Side-chain recognition between a minibinder and a Pumilibacter phosphatase family protein

Target sequence: MAKKRVESKPKKKIVFVCTGNTCRSPMAEFLFRYILSKKRKLSLYDVSSAGLSADEGSPITENAALALKKLGVSVRKKHFSKQLTEKAAQEADLIVCMTAAHASALRQFGAKVKSVGELTGGPDVPDPYGGDLNVYIKTAEYLMYACEDVFAAAQALSDCE

Starting binder sequence: MTERERLEALARLLRTIFPEEELEGIEREAADAGTFEEEHRVFRRLRALTAEHLAKEPDGAERFAEYRRLMYEMVRDGADRRFIRRVLGEQ

In silico complex, binder last:
């Protein structure tokens, strides 16, 4: 009989949220994984993204993927849009919303719901949808910078034991 | 507020936080950054040093919030790559 492995500690669950889960929140997901990898912390977190009104099964948009590649972020893992479920929201340790409006829509889930603007002190993440590649690159650049403050918030989850 | 006004405000803020020689060192790092990854590294270093300096001040939290707001507005508004170099080199 195979040796039974002792379970590891559960990862902290970080969920990025936008409306459709094809542009901003998957870019944030890939960028945050990239940042965690560079910090040698990727194994501590379960990073995902979802939409408030997703048309499920849609891939990340071409311009969002190109913007990530332009920033040197590998887009190896396929992304398909998914609706944020109540269960996923309840299980998340931190929900990072692209805008204050997204965060307001999720206020029932309490203090773990933060907007990027709340975490950074800066503006909401602009919606690049319908824009050219340059608009997507600027959005991805903003998200890459914002991930420093997202990481500070995520790290605080581990410190609150 | 225009992009130029934000650059000037941020430059003035940093000069009240950092000794001149330390800012000149960070400016050289920013000038040498040729890729986005290198510019992001300068951003992270500047953020960390700013937080460290301001942690020693009684109004540090408010001033760090102002720093972050100005920086993120510059990034959001589509400032040229190398905007950190421009901020530090303006004055």
């Amino acid at each position: 009989m195979a040796k039974k492995r002792v379970e590891s500690k559960p990862k902290k669950k970080i969920v990025f949220v936008c409306t459709g889960n094809t542009c901003r929140s998957p870019m944030a997901e890939f960028l945050f994984r990239y940042i965690l990898s560079k910090k040698r912390k990727l194994s501590l977190y379960d990073v995902s993204s979802a939409g408030l009104s997703a048309d499920e099964g849609s891939p990340i948009t071409e311009n969002a993927a190109l913007a990530l590649k332009k920033l040197g972020v590998s887009v190896r893992k396929k992304h398909f849009s998914k609706q944020l479920t109540e269960k996923a929201a309840q299980e998340a340790d931190l929900i990072v919303c692209m805008t204050a409006a997204h965060a307001s829509a999720l206020r029932q889930f309490g203090a773990k719901v933060k907007s990027v603007g709340e975490l950074t002190g800066g503006p909401d993440v602009p919606d690049p949808y319908g824009g050219d590649l340059n608009v997507y690159i600027k959005t991805a650049e903003y998200l890459m910078y914002a991930c420093e403050d997202v990481f500070a918030a995520a790290q605080a989850l581990s410190d609150c034991e | 507020m225009t992009e130029r006004e934000r650059l000037e405000a941020l430059a003035r803020l940093l000069r009240t936080i950092f000794p001149e020689e330390e800012l000149e060192g960070i400016e050289r790092e920013a000038a040498d950054a040729g890729t986005f990854e290198e510019e992001h590294r300068v951003f992270r270093r500047l953020r960390a040093l700013t937080a460290e300096h301001l942690a020693k001040e009684p109004d540090g939290a408010e001033r760090f919030a102002e720093y972050r707001r100005l920086m993120y507005e510059m990034v959001r508004d589509g400032a040229d790559r190398r905007f950190i170099r421009r901020v530090l080199g303006e004055q």

The target is a low molecular weight phosphatase family protein from Pumilibacter, and the binder has 91 residues. The site includes the target's helical stretch from K138 to D149, flanked by Y34, K38 and L71 on one side and by L119, T120 and the G121 to P126 loop on the other. The starting binder meets it with helix 3, through F36, E37, H40, F43, R44 and R47, and helix 4, through R68, R69, Y72, V75 and R76.

All structures and changes in binding described here come from computation, not from experiment. Each candidate makes replacements in the incumbent, the best binder so far, and is compared with it.

1. F36I/R44L. Predicted affinity falls. The binder's F36 lies against target L71, E141, M144 and Y145, whereas the smaller isoleucine only grazes the edge of that patch. Leucine at binder position 44 gains contact with target Y145 but gives up arginine's salt bridge to E148. Either loss could matter, and the starting binder remains the incumbent.

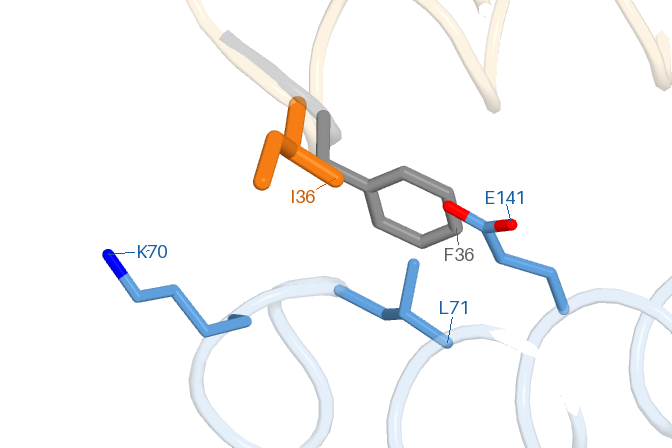
F36I near target K70, L71 and E141, with the old binder laid onto the new pose (old side chain gray, new orange, target residues blue). Each close-up shows one of several predicted models, with close polar atoms joined by dashes; the text counts only contacts that most of the models share.

2. Y72N/R76M. The predicted effect is strongly negative, and the binder can no longer be placed reliably. The incumbent's Y72 nestles among target T120, Y142, Y145 and A146, hydrogen bonding to D149 and the Y145 backbone, while its R76 lies along target P123, P126 and Y142. Asparagine is probably too small to stand in for the ring, though its effect cannot be separated from methionine's.

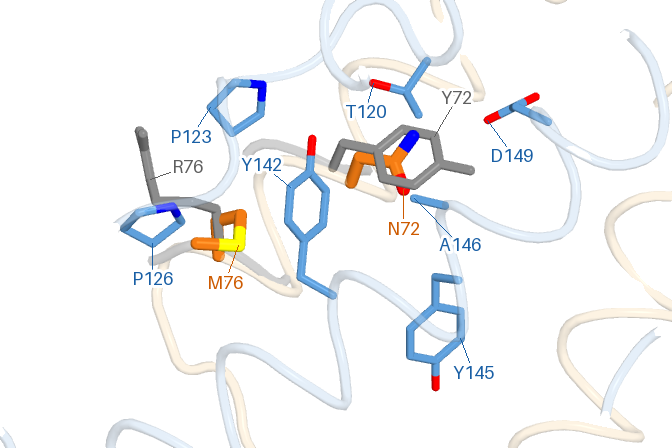
Y72N/R76M with target T120, P123, P126, Y142, Y145 and D149.

3. R68K/E73L. Predicted affinity rises. Lysine gives up arginine's hydrogen bond to the target's T120 backbone, but keeps the one to L119, still rests against T120 and adds a salt bridge to D149. Leucine settles against target P123, which glutamate only brushed, offering a nonpolar partner to the proline ring. Both changes plausibly contribute, and the pair is carried forward.

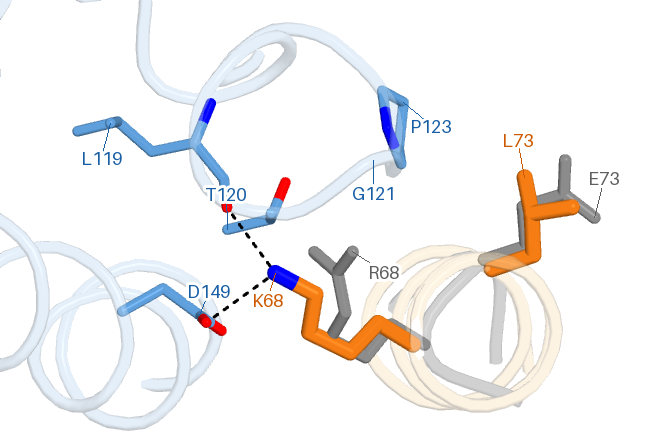
R68K/E73L with target L119, T120, P123 and D149.

4. K68R/R69Y. This pair is predicted to be very harmful, leaving no dependable model of the complex. It removes the lysine paired with target D149 and puts a bulky ring where the binder's R69 meets target G121. Since the starting binder docks with arginine at 68, suspicion falls mainly on the tyrosine, which may fit poorly against the loop.

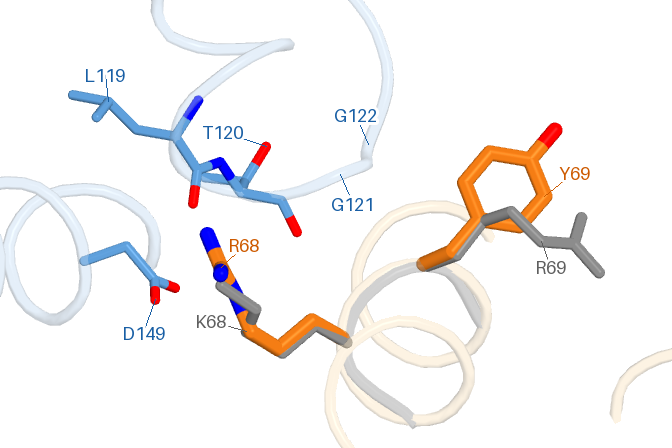
K68R/R69Y near target T120, G121 and D149, with the variant laid onto the earlier pose.

5. Y72L/R76L. Predicted affinity falls sharply, and the binding position is again uncertain. Leucine cannot make the hydrogen bonds of the binder's Y72, and it has less reach than R76 toward the target's prolines. Together with candidate 2, this suggests that neither a small polar group nor plain hydrophobicity is enough for this pair of positions.

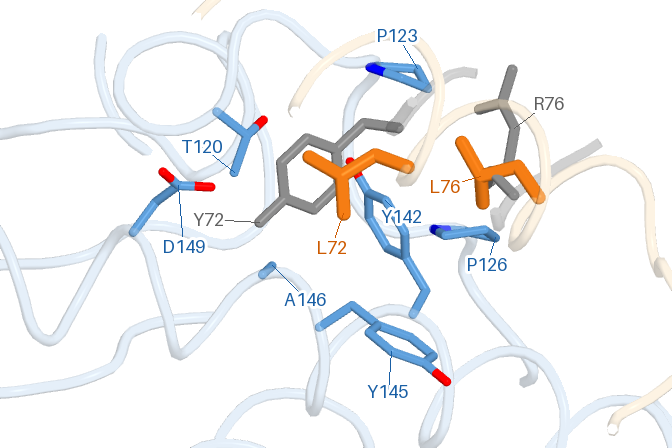
Y72L/R76L with target P123, P126, Y142, Y145 and D149.

6. R44Y/L73I. The predicted effect is large and negative. Tyrosine lies against target Y145 and E148 and hydrogen bonds to the M144 backbone, an apparent gain. Isoleucine, however, all but loses leucine's contact with target P123, and the binder's R76 parts from target Y142. A loosened hold near the loop may outweigh the new bond, but the contacts do not fully explain so large a drop.

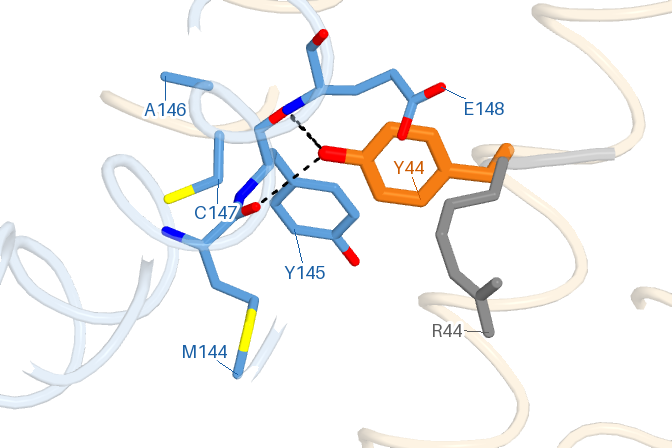
R44Y with target M144, Y145 and E148.

7. M71F/R86I. Predicted affinity rises substantially. The binder's M71 has no lasting contact with the target, but phenylalanine reaches target Y145, adding an aromatic partner to a ring already bordered by the binder's F36, H40 and F43. Position 86, in binder helix 5, stays out of the interface. The phenylalanine is thus the likelier cause, although it is not tested alone. Both replacements enter the incumbent.

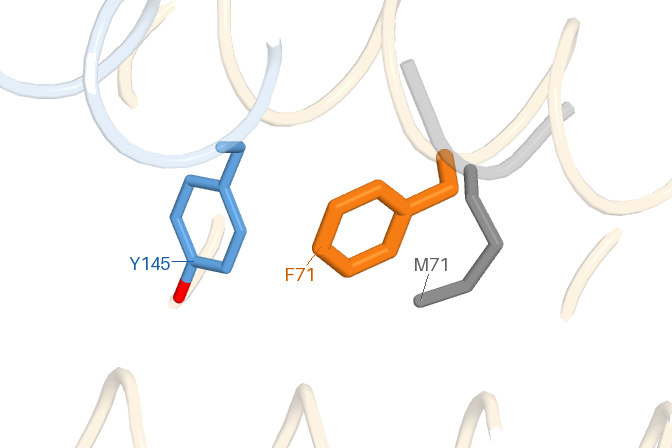
M71F with target Y145.

8. E27L/D32E/R44M. The combination is predicted to be helpful. Binder positions 27 and 32, in helix 2, make no persistent target contact before or after. Methionine trades arginine's salt bridge with target E148 for a fit against both Y145 and E148, and the binder's H40 now reaches E148 too. The salt bridge appears dispensable. Leucine and tyrosine touched the same pair in unsuccessful candidates, so methionine's flexibility may help, or the accompanying replacements may make the difference. This candidate becomes the incumbent.

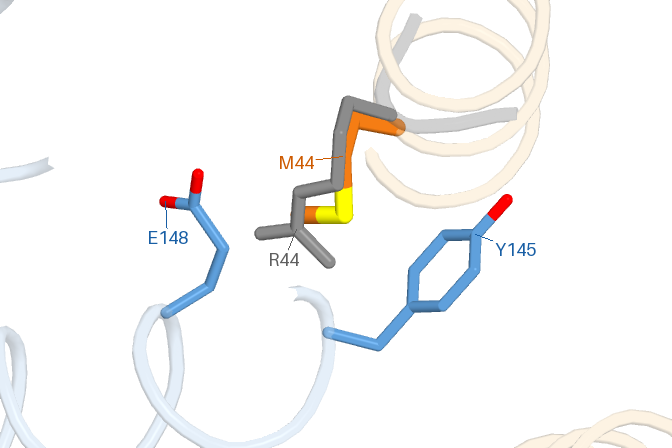
R44M with target Y145 and E148.

9. E37Q/R47E. Predicted affinity falls steeply, and no trustworthy bound arrangement emerges. The binder's E37 pairs with target K38 and hydrogen bonds to Y34, while its R47 pairs with target D149. Glutamine removes the first charge and glutamate reverses the second, probably turning attraction into repulsion beside the target's acidic E148 and D149.

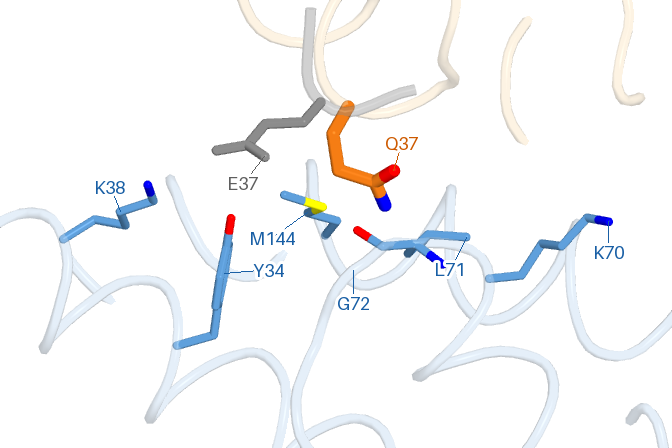
E37Q near target Y34 and K38, with the variant laid onto the earlier pose.

10. E39F/F71S/R76V. These replacements are predicted to be very harmful. Serine at binder position 71 loses touch with target Y145, and the binder's F36 also comes away from it. The new F39 does not compensate, merely skimming Y145 as glutamate did. Valine retains arginine's neighbors, target P123, P126 and Y142. Thinner coverage of Y145 is a likely cost, consistent with candidate 7.

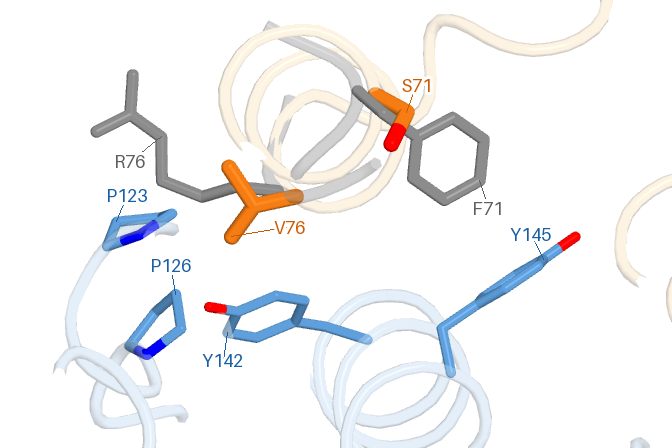
R76V/F71S with target P123, P126, Y142 and Y145.

11. K68Y/G78D. The predicted effect is strongly negative, and the binder docks differently. Tyrosine abandons lysine's partners, target T120 and D149, and lies against Y142 and Y145 instead. Aspartate in the binder's loop forms no salt bridge with target K138, which glycine lightly touched. The rearrangement suggests that the original fit is disrupted, perhaps by the loss of lysine's charge pairing.

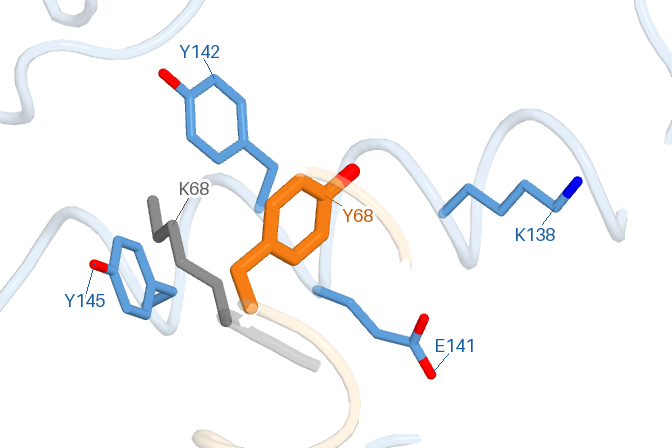
K68Y near target Y142 and Y145, with the old binder laid onto the new pose.

12. Y72P/L73V/R76K. Predicted affinity falls heavily, with no credible placement of the binder. Proline removes the tyrosine's ring and hydrogen bonds and is likely to distort binder helix 4. Valine shortens the side chain facing target P123, and lysine keeps arginine's charge without its flat guanidinium group. Proline is the most obvious suspect, but all three alter the same face of the helix.

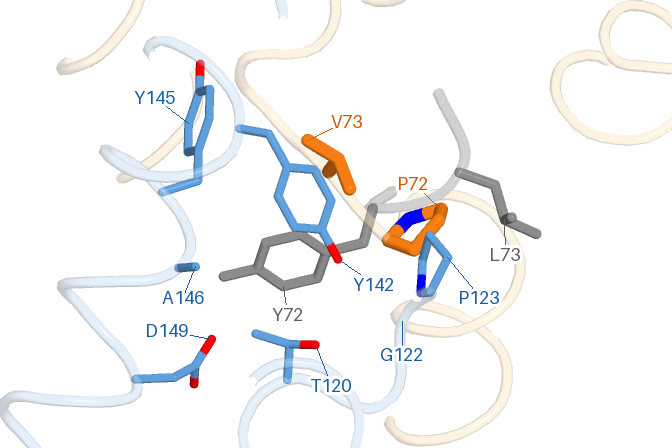
Y72P/L73V near target T120, P123, Y142 and Y145, with the variant laid onto the earlier pose.

13. R76V/G78Y. The pair is predicted to be harmful. Valine again touches target P123, P126 and Y142, and tyrosine adds contact with target K138 and E141, so the contacts alone do not account for the decline. Valine may cover the patch less fully than arginine, or the binder's loop may need glycine's backbone freedom.

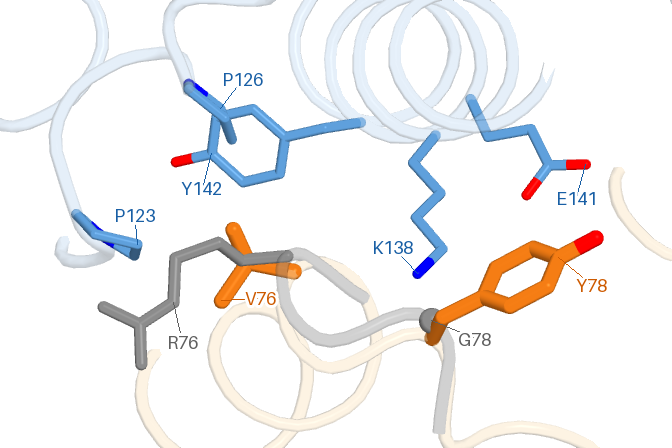
R76V/G78Y with target P123, P126, K138, E141 and Y142.

14. F36D/R47K/K68N. Predicted affinity falls by a wide margin. Aspartate vacates the phenylalanine's patch, only glancing against target K70, and the binder's H40 shifts from target Y145 and E148 toward E141. Lysine at binder position 47 preserves the salt bridge to target D149, while asparagine at 68 replaces its own with a hydrogen bond. A small anion seems especially ill suited to the largely nonpolar patch beside target E141.

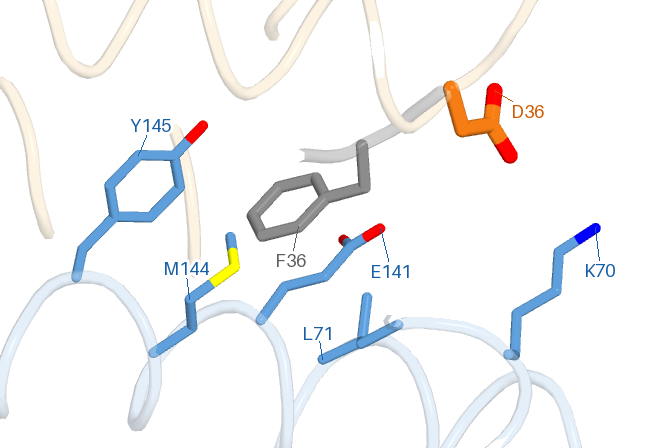
F36D with target K70, L71, E141, M144 and Y145.

15. F43P/L73F. The predicted effect is markedly negative. Proline still touches target Y145, and phenylalanine extends from target P123 to G122. Elsewhere, however, the binder's F36 loses target M144 and Y145, and its E37 loses the hydrogen bond to target Y34. Proline probably disturbs binder helix 3, which carries both residues, so the merit of phenylalanine at 73 remains unclear.

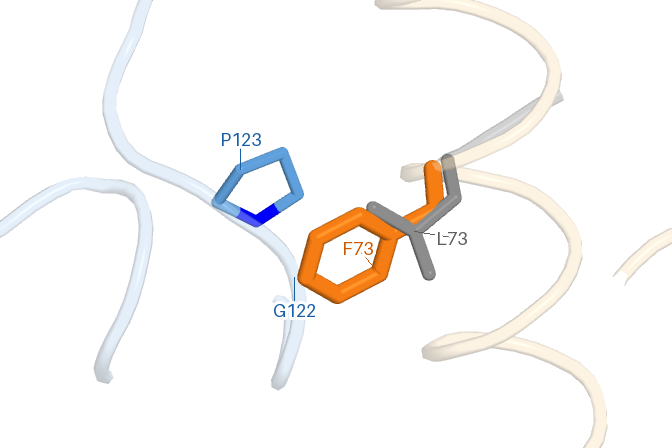
L73F with target G122 and P123.

16. Y72F/D77P/G78N. This candidate is predicted to be very harmful to binding. Phenylalanine keeps the tyrosine's packing but, lacking the hydroxyl, loses the hydrogen bonds to target D149 and the Y145 backbone. Asparagine gains contact with target K138 as proline withdraws from it. The hydroxyl may be important, although proline could also strain the end of binder helix 4.

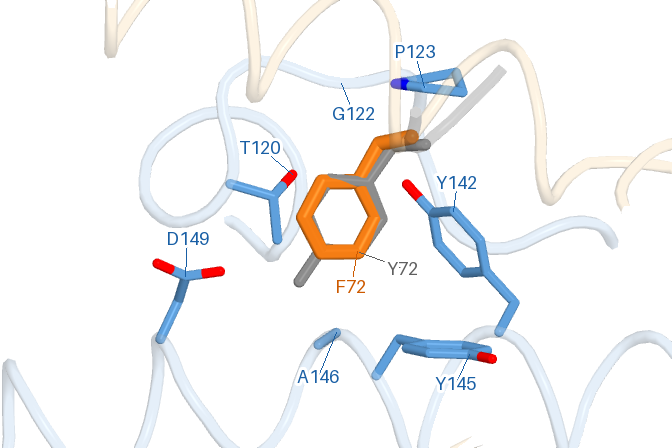
Y72F with target T120, Y142, Y145, A146 and D149.

17. F36N/V75A/D77P. Predicted affinity falls greatly, and the binder slides on the site. Asparagine leaves the phenylalanine's patch for target I137, alanine keeps target Y142 but loses valine's contact with Y145, and proline rests against target K138. The binder's E37 and H40 find new contacts around target L71, which apparently cannot make up for the nonpolar bulk removed around Y145.

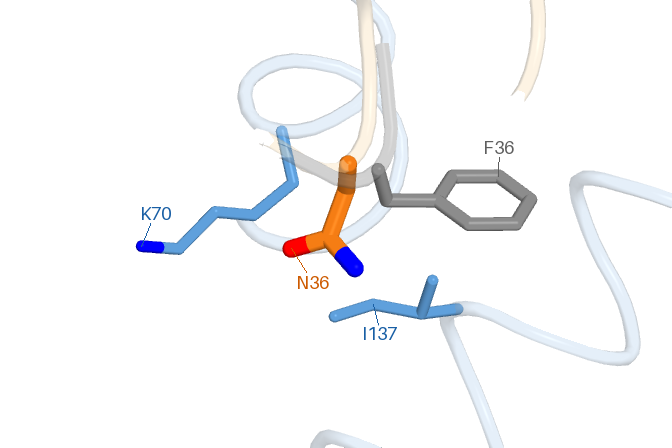
F36N near target K70 and I137, with the old binder laid onto the new pose.

18. K68T/Y72F/D77Q. The predicted effect is severely negative. Threonine meets target G121 in place of T120 and D149, and phenylalanine again fills the tyrosine's place without its hydrogen bonds. Glutamine, like aspartate, only brushes target K138, while the binder's D80 comes unfavorably near target E141. Losing the links from both 68 and 72 to target D149 is a plausible cause, this time with no proline involved.

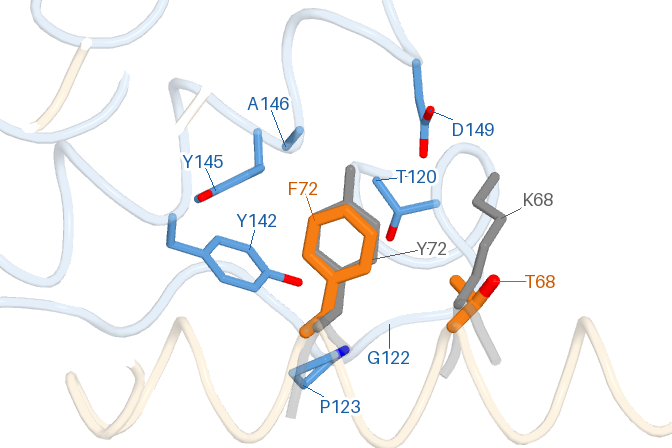
Y72F/K68T with target T120, G122, Y142, Y145 and D149.

The best design is candidate 8, which carries E27L/D32E/R44M/R68K/M71F/E73L/R86I. Its predicted affinity is far above that of the starting binder, and its interface is modelled with confidence.

Final binder sequence: MTERERLEALARLLRTIFPEEELEGILREAAEAGTFEEEHRVFMRLRALTAEHLAKEPDGAERFAEYKRLFYLMVRDGADRRFIRIVLGEQ

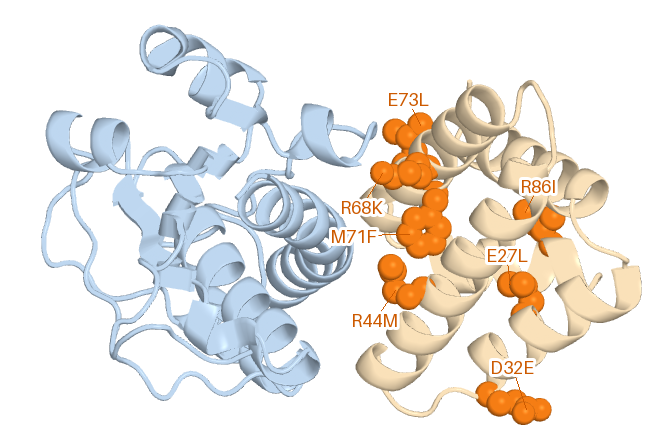
The final complex, with the target pale blue, the binder pale orange and side chains that differ from the start as orange spheres.

The predictions favor a binder that surrounds target Y145 with aromatic and nonpolar side chains, here F36, H40, F43, M44, F71, Y72 and V75. Binder position 36 appears to need a large ring that also spans target L71 and M144. Position 72 favors tyrosine, which combines packing with hydrogen bonds to target D149 and the Y145 backbone. Along the target's loop, the favored binder residues are leucine at 73, against P123, and arginine at 76, across P123, P126 and Y142.

Around this core the predictions favor complementary charge: binder R47 and K68 facing target D149, and binder E37 facing target K38. A salt bridge to target E148 seems optional. They disfavor shrinking the binder's aromatic residues, removing the hydroxyl at 72, placing an acid at 36 or 47, and introducing proline into the contacting helices. New contacts at the rim do not rescue candidates that give up central ones. Because every candidate combines replacements, these preferences for individual positions remain inferences.